# Mutations in a minibinder against an AraC family regulator

The target was a bacterial AraC family transcriptional regulator, possibly a single domain of it.

Target sequence: MPAFHRHFKSATALSPLQYQKQLRLLQARQLLATEGLSVTATALDVGYESPTQFAREYARAFGLPPSKDAARMVASMRGTAH

Starting minibinder: MERRRKFRRILELMRRIKRAAASRSEEDREEIADFFDDVLDNFKSGSLSDDVLIRVLRADLRLAA

Predicted structure:
């Protein structure tokens, strides 16, 4: 992890806490896509106490709420049965 | 009967969140409705414990107020 610390400079104005939050949201999206976790379970797994706050921040980062993103992923998977 | 009591508690918290959020934007209310559906799915499947579901509902109630 030392290499990430060296590349994390304040030129972008992101604090370490803001950067860590962005990583949690990316991790959450990956969990929704690959692990089949519910939205509530995903929020808890990445460290949110409030699933609706998670959903709002997720939508801000990715352009749609996690419930809708997850529903698109499930619908896509059903079309490949055979 | 404890599971029935926990379910009644879940419904009560949902009603309180909906009431507290009545003046919020349509987007916020839609997010809350999606959250409620997710809670009910977890309750029916048992994938999250009843106490965990109650805890997340209480956290959202505090934020919805």
């Amino acid at each position: 992890m030392p290499a990430f610390h060296r590349h994390f400079k304040s030129a972008t104005a992101l604090s370490p806490l803001q950067y860590q939050k962005q990583l949690r949201l990316l991790q959450a999206r990956q969990l929704l896509a690959t692990e089949g976790l519910s939205v509530t379970a995903t929020a808890l797994d990445v460290g949110y106490e409030s699933p609706t706050q998670f959903a709002r921040e997720y939508a801000r980062a990715f352009g749609l709420p996690p419930s809708k993103d997850a529903a698109r992923m499930v619908a896509s998977m059903r079309g490949t049965a055979h | 009967m404890e599971r029935r009591r926990k379910f009644r508690r879940i419904l009560e918290l949902m009603r309180r969140i909906k009431r507290a959020a009545a003046s919020r934007s349509e987007e916020d209310r839609e997010e809350i409705a999606d959250f409620f559906d997710d809670v009910l799915d977890n309750f029916k499947s048992g994938s999250l414990s009843d106490d965990v579901l109650i805890r997340v509902l209480r956290a959202d109630l505090r934020l919805a107020a």

All structures and outcomes below were computed predictions, not laboratory measurements.

Trial 1. The starting design served as the first reference, the best design so far. In it, p.Asp38Val replaced a helix 2 aspartate that lay against target Val39 and hydrogen-bonded to target Thr40, including its backbone. The mutation was computed to be strongly unfavorable. No reliable binding pose emerged, probably because a valine side chain cannot accept those hydrogen bonds.

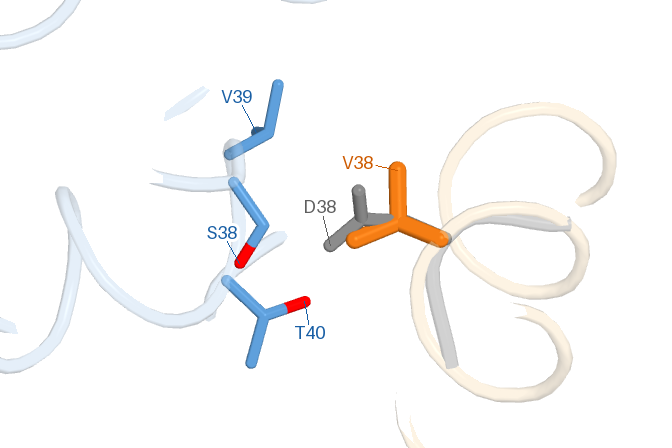
The p.Asp38Val variant is laid onto the earlier pose near target Ser38, Val39 and Thr40, with the old side chain gray, the new one orange and target residues blue. Here and below, any dashes link polar atoms that lie close in one sampled model; the description keeps to bonds found in a majority of the models.

Trial 2. The pair p.Arg24Asp/p.Asp60Asn altered a loop arginine near the like-charged target Arg56 and a helix 3 aspartate hydrogen-bonded to target Ser50 and Thr52. Together they were computed to be strongly unfavorable. Asp24 made no stable contact, and Asn60 kept only hydrogen bonding to Thr52. Loss of the carboxylate at position 60 was a plausible cause, but neither mutation was tested alone.

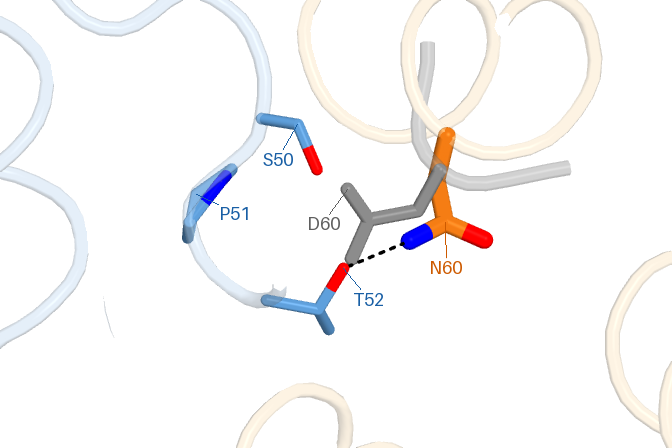
Close-up of p.Asp60Asn with target Ser50, Pro51 and Thr52.

Trial 3. With p.Asp38Glu, the acid facing target Val39 and Thr40 was lengthened, a change computed to be unfavorable. Glu38 still bonded to Thr40 and reached target Ser38 and the Val39 backbone. Some contacts formed elsewhere, but the losses included binder Asp28's salt bridge to target Arg56 and binder Asn42's hydrogen bond to Ser38. Accommodating the longer chain may have disturbed the surrounding interface.

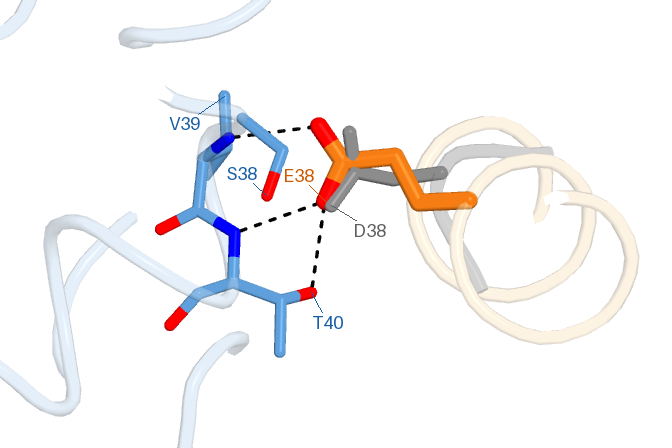
Close-up of p.Asp38Glu with target Ser38, Val39 and Thr40.

Trial 4. The mutation p.Asp60Glu lengthened the acid bonded to target Ser50 and Thr52. It was computed to be favorable and entered the reference. Glu60 preserved the hydrogen bonds, including that to the Thr52 backbone, and also rested against target Pro51. The extra methylene probably added packing while keeping the carboxylate within reach of its partners.

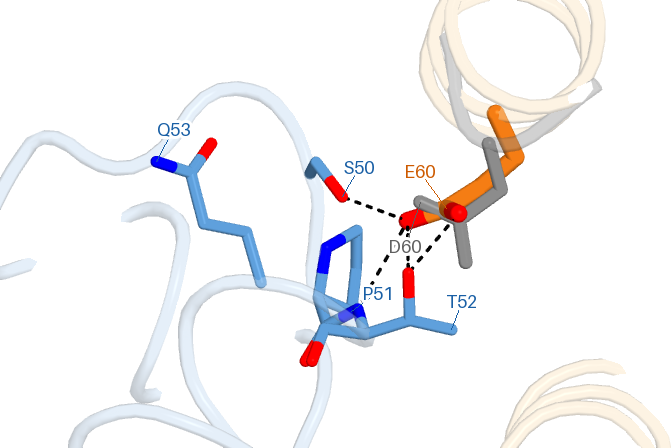
Close-up of p.Asp60Glu with target Ser50, Pro51, Thr52 and Gln53.

Trial 5. In a binder loop, p.Leu48His replaced a leucine nestled against target Thr40 and Ala41. The result was computed to be strongly unfavorable. His48 touched only Ala41, suggesting that a flat, polar ring covered these methyl-bearing residues less well than leucine did.

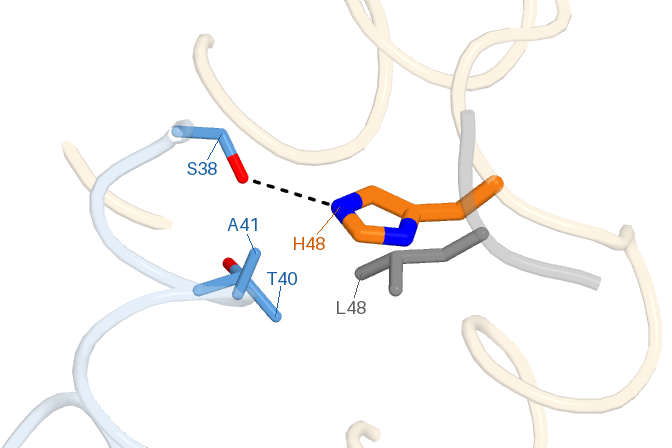
Close-up of p.Leu48His with target Ser38, Thr40 and Ala41.

Trial 6. On helix 3, p.Leu63Met changed a residue that only grazed target Ser50. It was computed to be neutral and was not retained. Met63 lay against target Gln53, a peripheral contact that apparently added little.

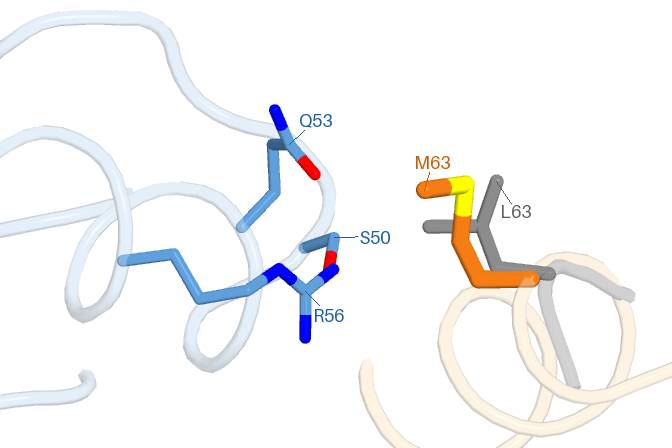
Close-up of p.Leu63Met with target Ser50, Gln53 and Arg56.

Trial 7. The mutation p.Ala59Val enlarged a helix 3 residue in marginal contact with target Glu49. Computed to be favorable, it was carried forward alongside Glu60. Val59 packed against both Glu49 and target Ser50, so its added methyl groups probably filled space that alanine had left open.

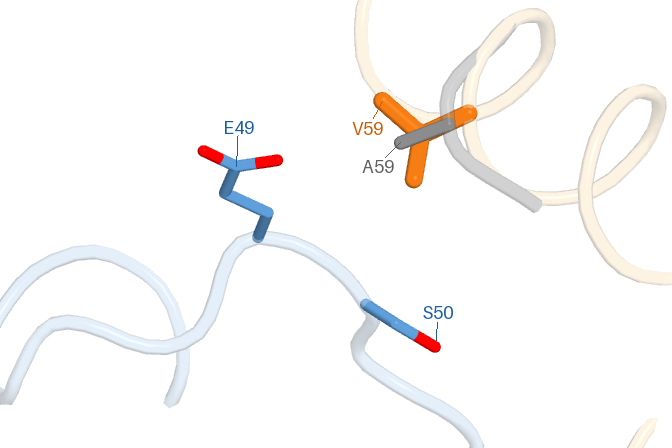
Close-up of p.Ala59Val with target Glu49 and Ser50.

Trial 8. With p.Leu48Asp, an acid replaced the loop leucine covering target Thr40 and Ala41. This was computed to be strongly unfavorable, and the binder could not be placed with confidence. As with histidine, the likely problem was lost nonpolar packing, here compounded by the cost of burying a charge.

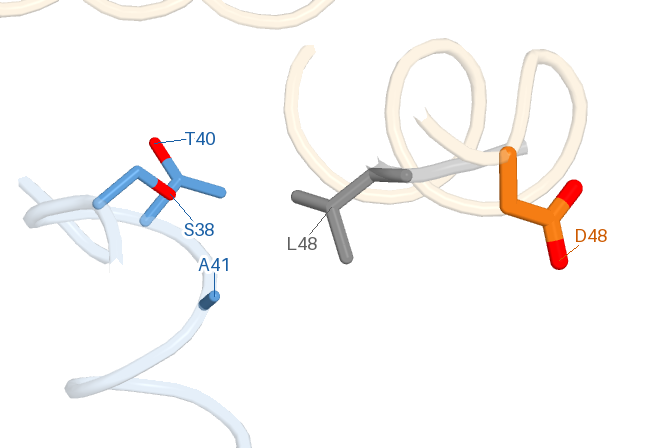
The p.Leu48Asp variant is laid onto the earlier pose near target Ser38, Thr40 and Ala41.

Trial 9. The mutation p.Leu61Tyr affected a helix 3 residue with no persistent target contact. It was computed to be neutral, leaving the reference unchanged. Tyr61 did not engage the target either, consistent with a position outside the interface.

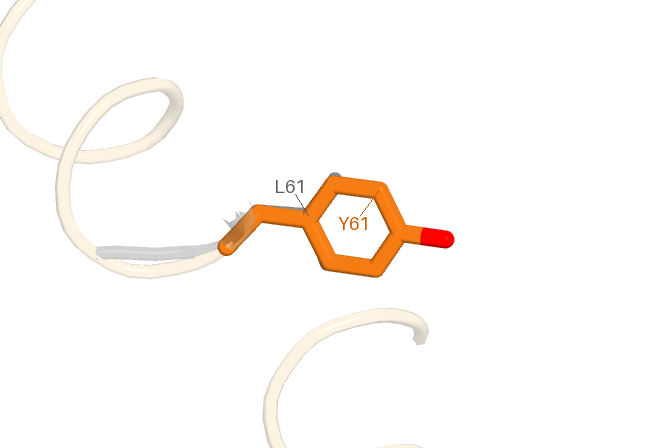
Close-up of p.Leu61Tyr, with no target residue near enough to draw.

Trial 10. In p.Val39Asp/p.Val56Tyr, two binder valines changed: Val39 on helix 2, which brushed target Thr40, and Val56 on helix 3, which sat against target Leu44 and Pro51. The combination was computed to be strongly unfavorable and gave no dependable pose. A buried charge, an oversized ring or both could have been responsible.

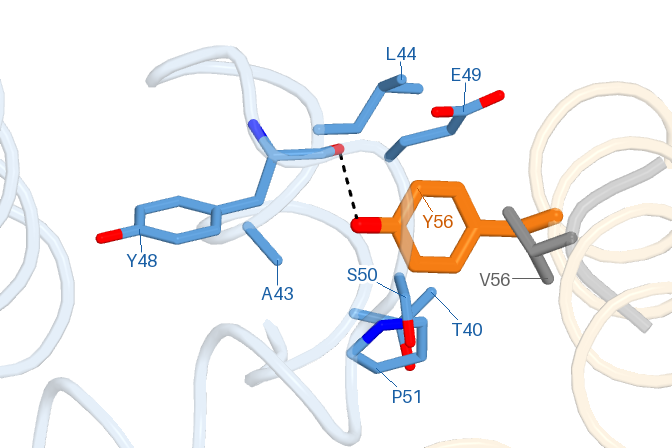
Close-up of p.Val56Tyr with nearby target residues, including Thr40, Leu44 and Pro51.

Trial 11. On helix 2, p.Phe35Trp enlarged the ring resting on target Pro51 and Thr52. The substitution was computed to be unfavorable. Trp35 kept that packing and hydrogen-bonded to target Thr40, but binder Asp34 lost its hydrogen bond to target Ser67. The bulkier indole may have cost more in neighboring fit than its new bond returned.

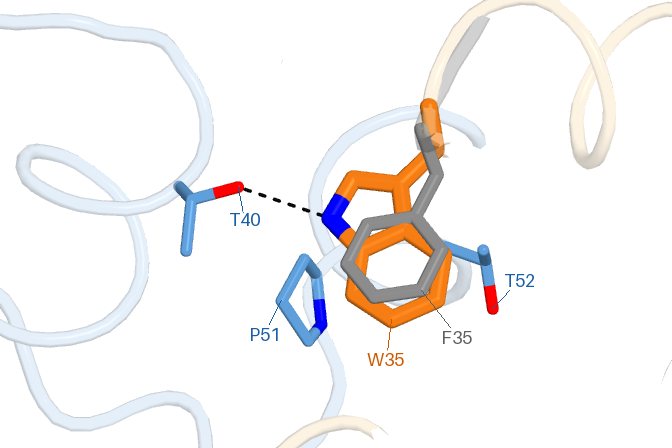
Close-up of p.Phe35Trp with target Thr40, Pro51 and Thr52.

Trial 12. The mutation p.Val56Glu replaced the valine contacting target Leu44 and Pro51 and was computed to be strongly unfavorable. Glu56 retained Leu44 but lost Pro51. A carboxylate was probably poorly suited to this nonpolar patch.

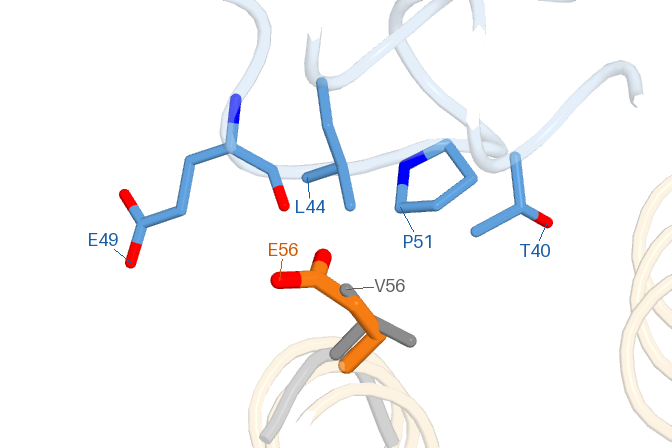
Close-up of p.Val56Glu with target Thr40, Leu44, Glu49 and Pro51.

Trial 13. With p.Lys44Glu, the charge was reversed at a helix 2 position lacking any stable target contact. The effect was computed to be neutral, and lysine stayed. Glu44 likewise found no partner, which probably explained the tolerance.

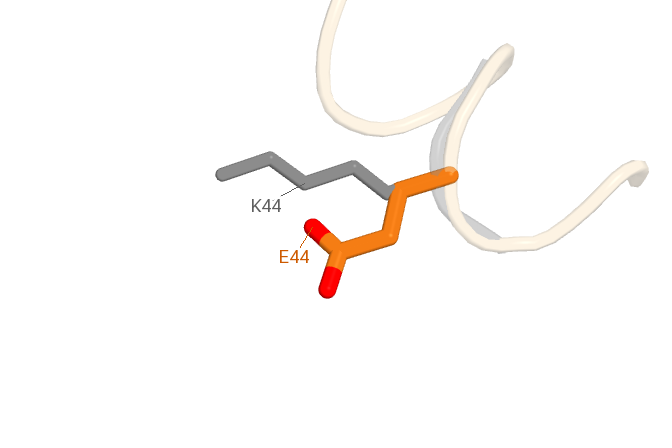
Close-up of p.Lys44Glu, with no target residue near enough to draw.

Trial 14. The mutation p.Asp34Glu extended the helix 2 acid hydrogen-bonded to target Ser67. Computed to be neutral, it was not adopted. Glu34 bonded to the same serine, so either length appeared adequate.

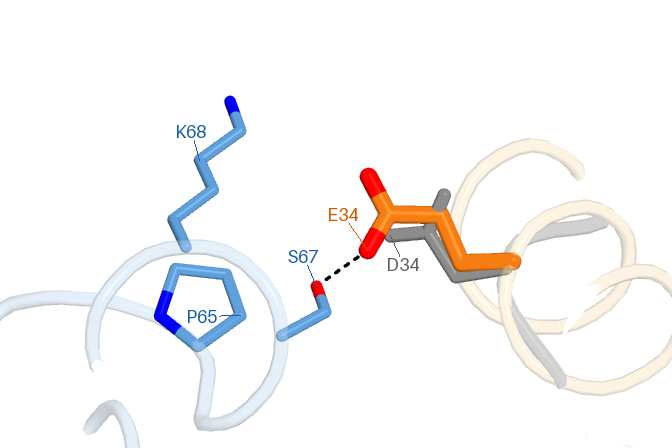
Close-up of p.Asp34Glu with target Pro65, Ser67 and Lys68.

Trial 15. The pair p.Glu26Arg/p.Glu31Leu replaced two helix 2 glutamates, the first without lasting target contact and the second lying against target Arg56. It was computed to be favorable, and both mutations joined the reference. Arg26 remained unengaged, whereas Leu31 packed against target Ala55, Arg56 and Pro65. This broader nonpolar contact was a plausible explanation, although neither mutation's contribution was isolated.

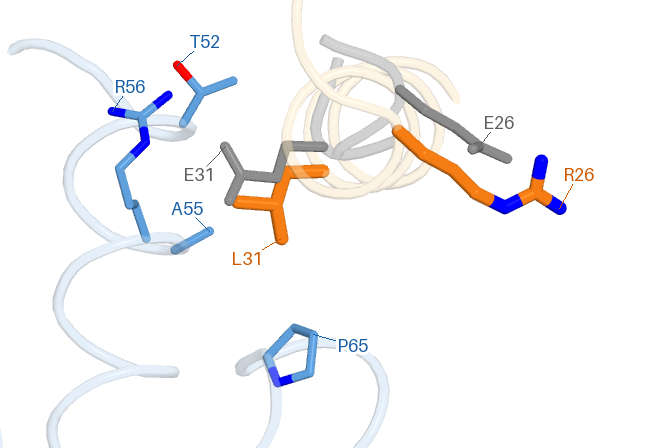
Close-up of p.Glu26Arg/p.Glu31Leu with target Thr52, Ala55, Arg56 and Pro65.

Trial 16. In p.Asp28Trp/p.Val52Trp, tryptophans replaced a helix 2 aspartate salt-bridged to target Arg56 and a helix 3 valine that skimmed target Leu44. The outcome was computed to be strongly unfavorable. The binder shifted position, and neither tryptophan held a stable contact. The lost salt bridge and the added bulk were both possible causes.

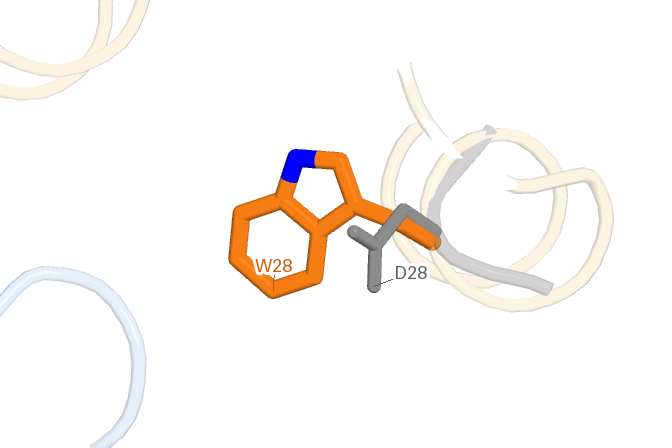
Close-up of p.Asp28Trp, with the old binder laid onto the new pose and no target residue near enough to draw.

Trial 17. With p.Phe35Leu, an aliphatic side chain replaced the ring on target Pro51 and Thr52. This was computed to be neutral, so phenylalanine remained. Leu35 kept the same partners, and binder Val56 gained contact with target Thr40. Taken with trial 11, this suggested that moderate nonpolar bulk mattered more than aromaticity.

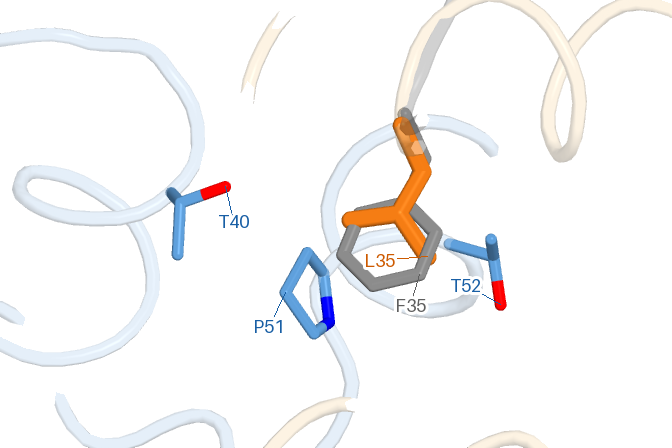
Close-up of p.Phe35Leu with target Thr40, Pro51 and Thr52.

The best design overall came from trial 15 and carried p.Glu26Arg/p.Glu31Leu/p.Ala59Val/p.Asp60Glu. It was computed to be far more favorable than the start, with a confidently predicted interface.

Final minibinder: MERRRKFRRILELMRRIKRAAASRSREDRELIADFFDDVLDNFKSGSLSDDVLIRVLRVELRLAA

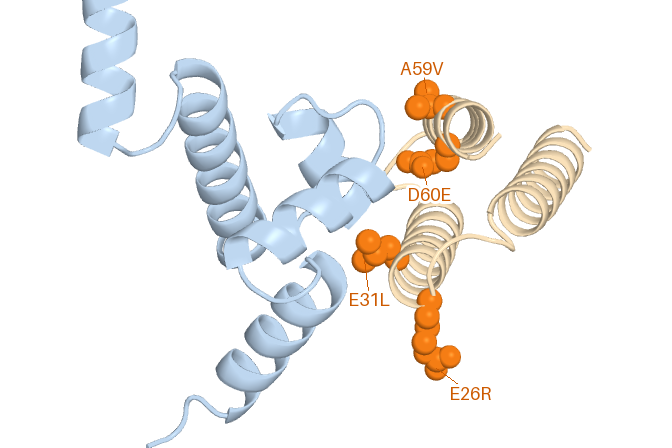
The final complex, with the target pale blue, the binder pale orange and side chains differing from the start as orange spheres.

Against this target, the predictions favored binder acids of suitable length at the hydrogen-bonding sites: aspartate at position 38 for target Thr40, and glutamate at 60 for target Ser50 and Thr52. Either acid served at 34, facing target Ser67. Binder Asp28 and Asn42 also paired with target Arg56 and Ser38, respectively, though their individual importance was not established.

Around these polar contacts, the predictions favored modestly sized nonpolar side chains on the binder: Leu48 on target Thr40 and Ala41, Val56 on target Leu44 and Pro51, Val59 on target Glu49 and Ser50, and phenylalanine or leucine at 35 on target Pro51 and Thr52. Binder Leu31, facing target Ala55, Arg56 and Pro65, was favored in combination with binder Arg26. The predictions argued against removing or lengthening the acid at 38, placing polar or charged residues at 48 or 56, and using tryptophan at 35, while the mutations tried at binder positions 44, 61 and 63 made little difference.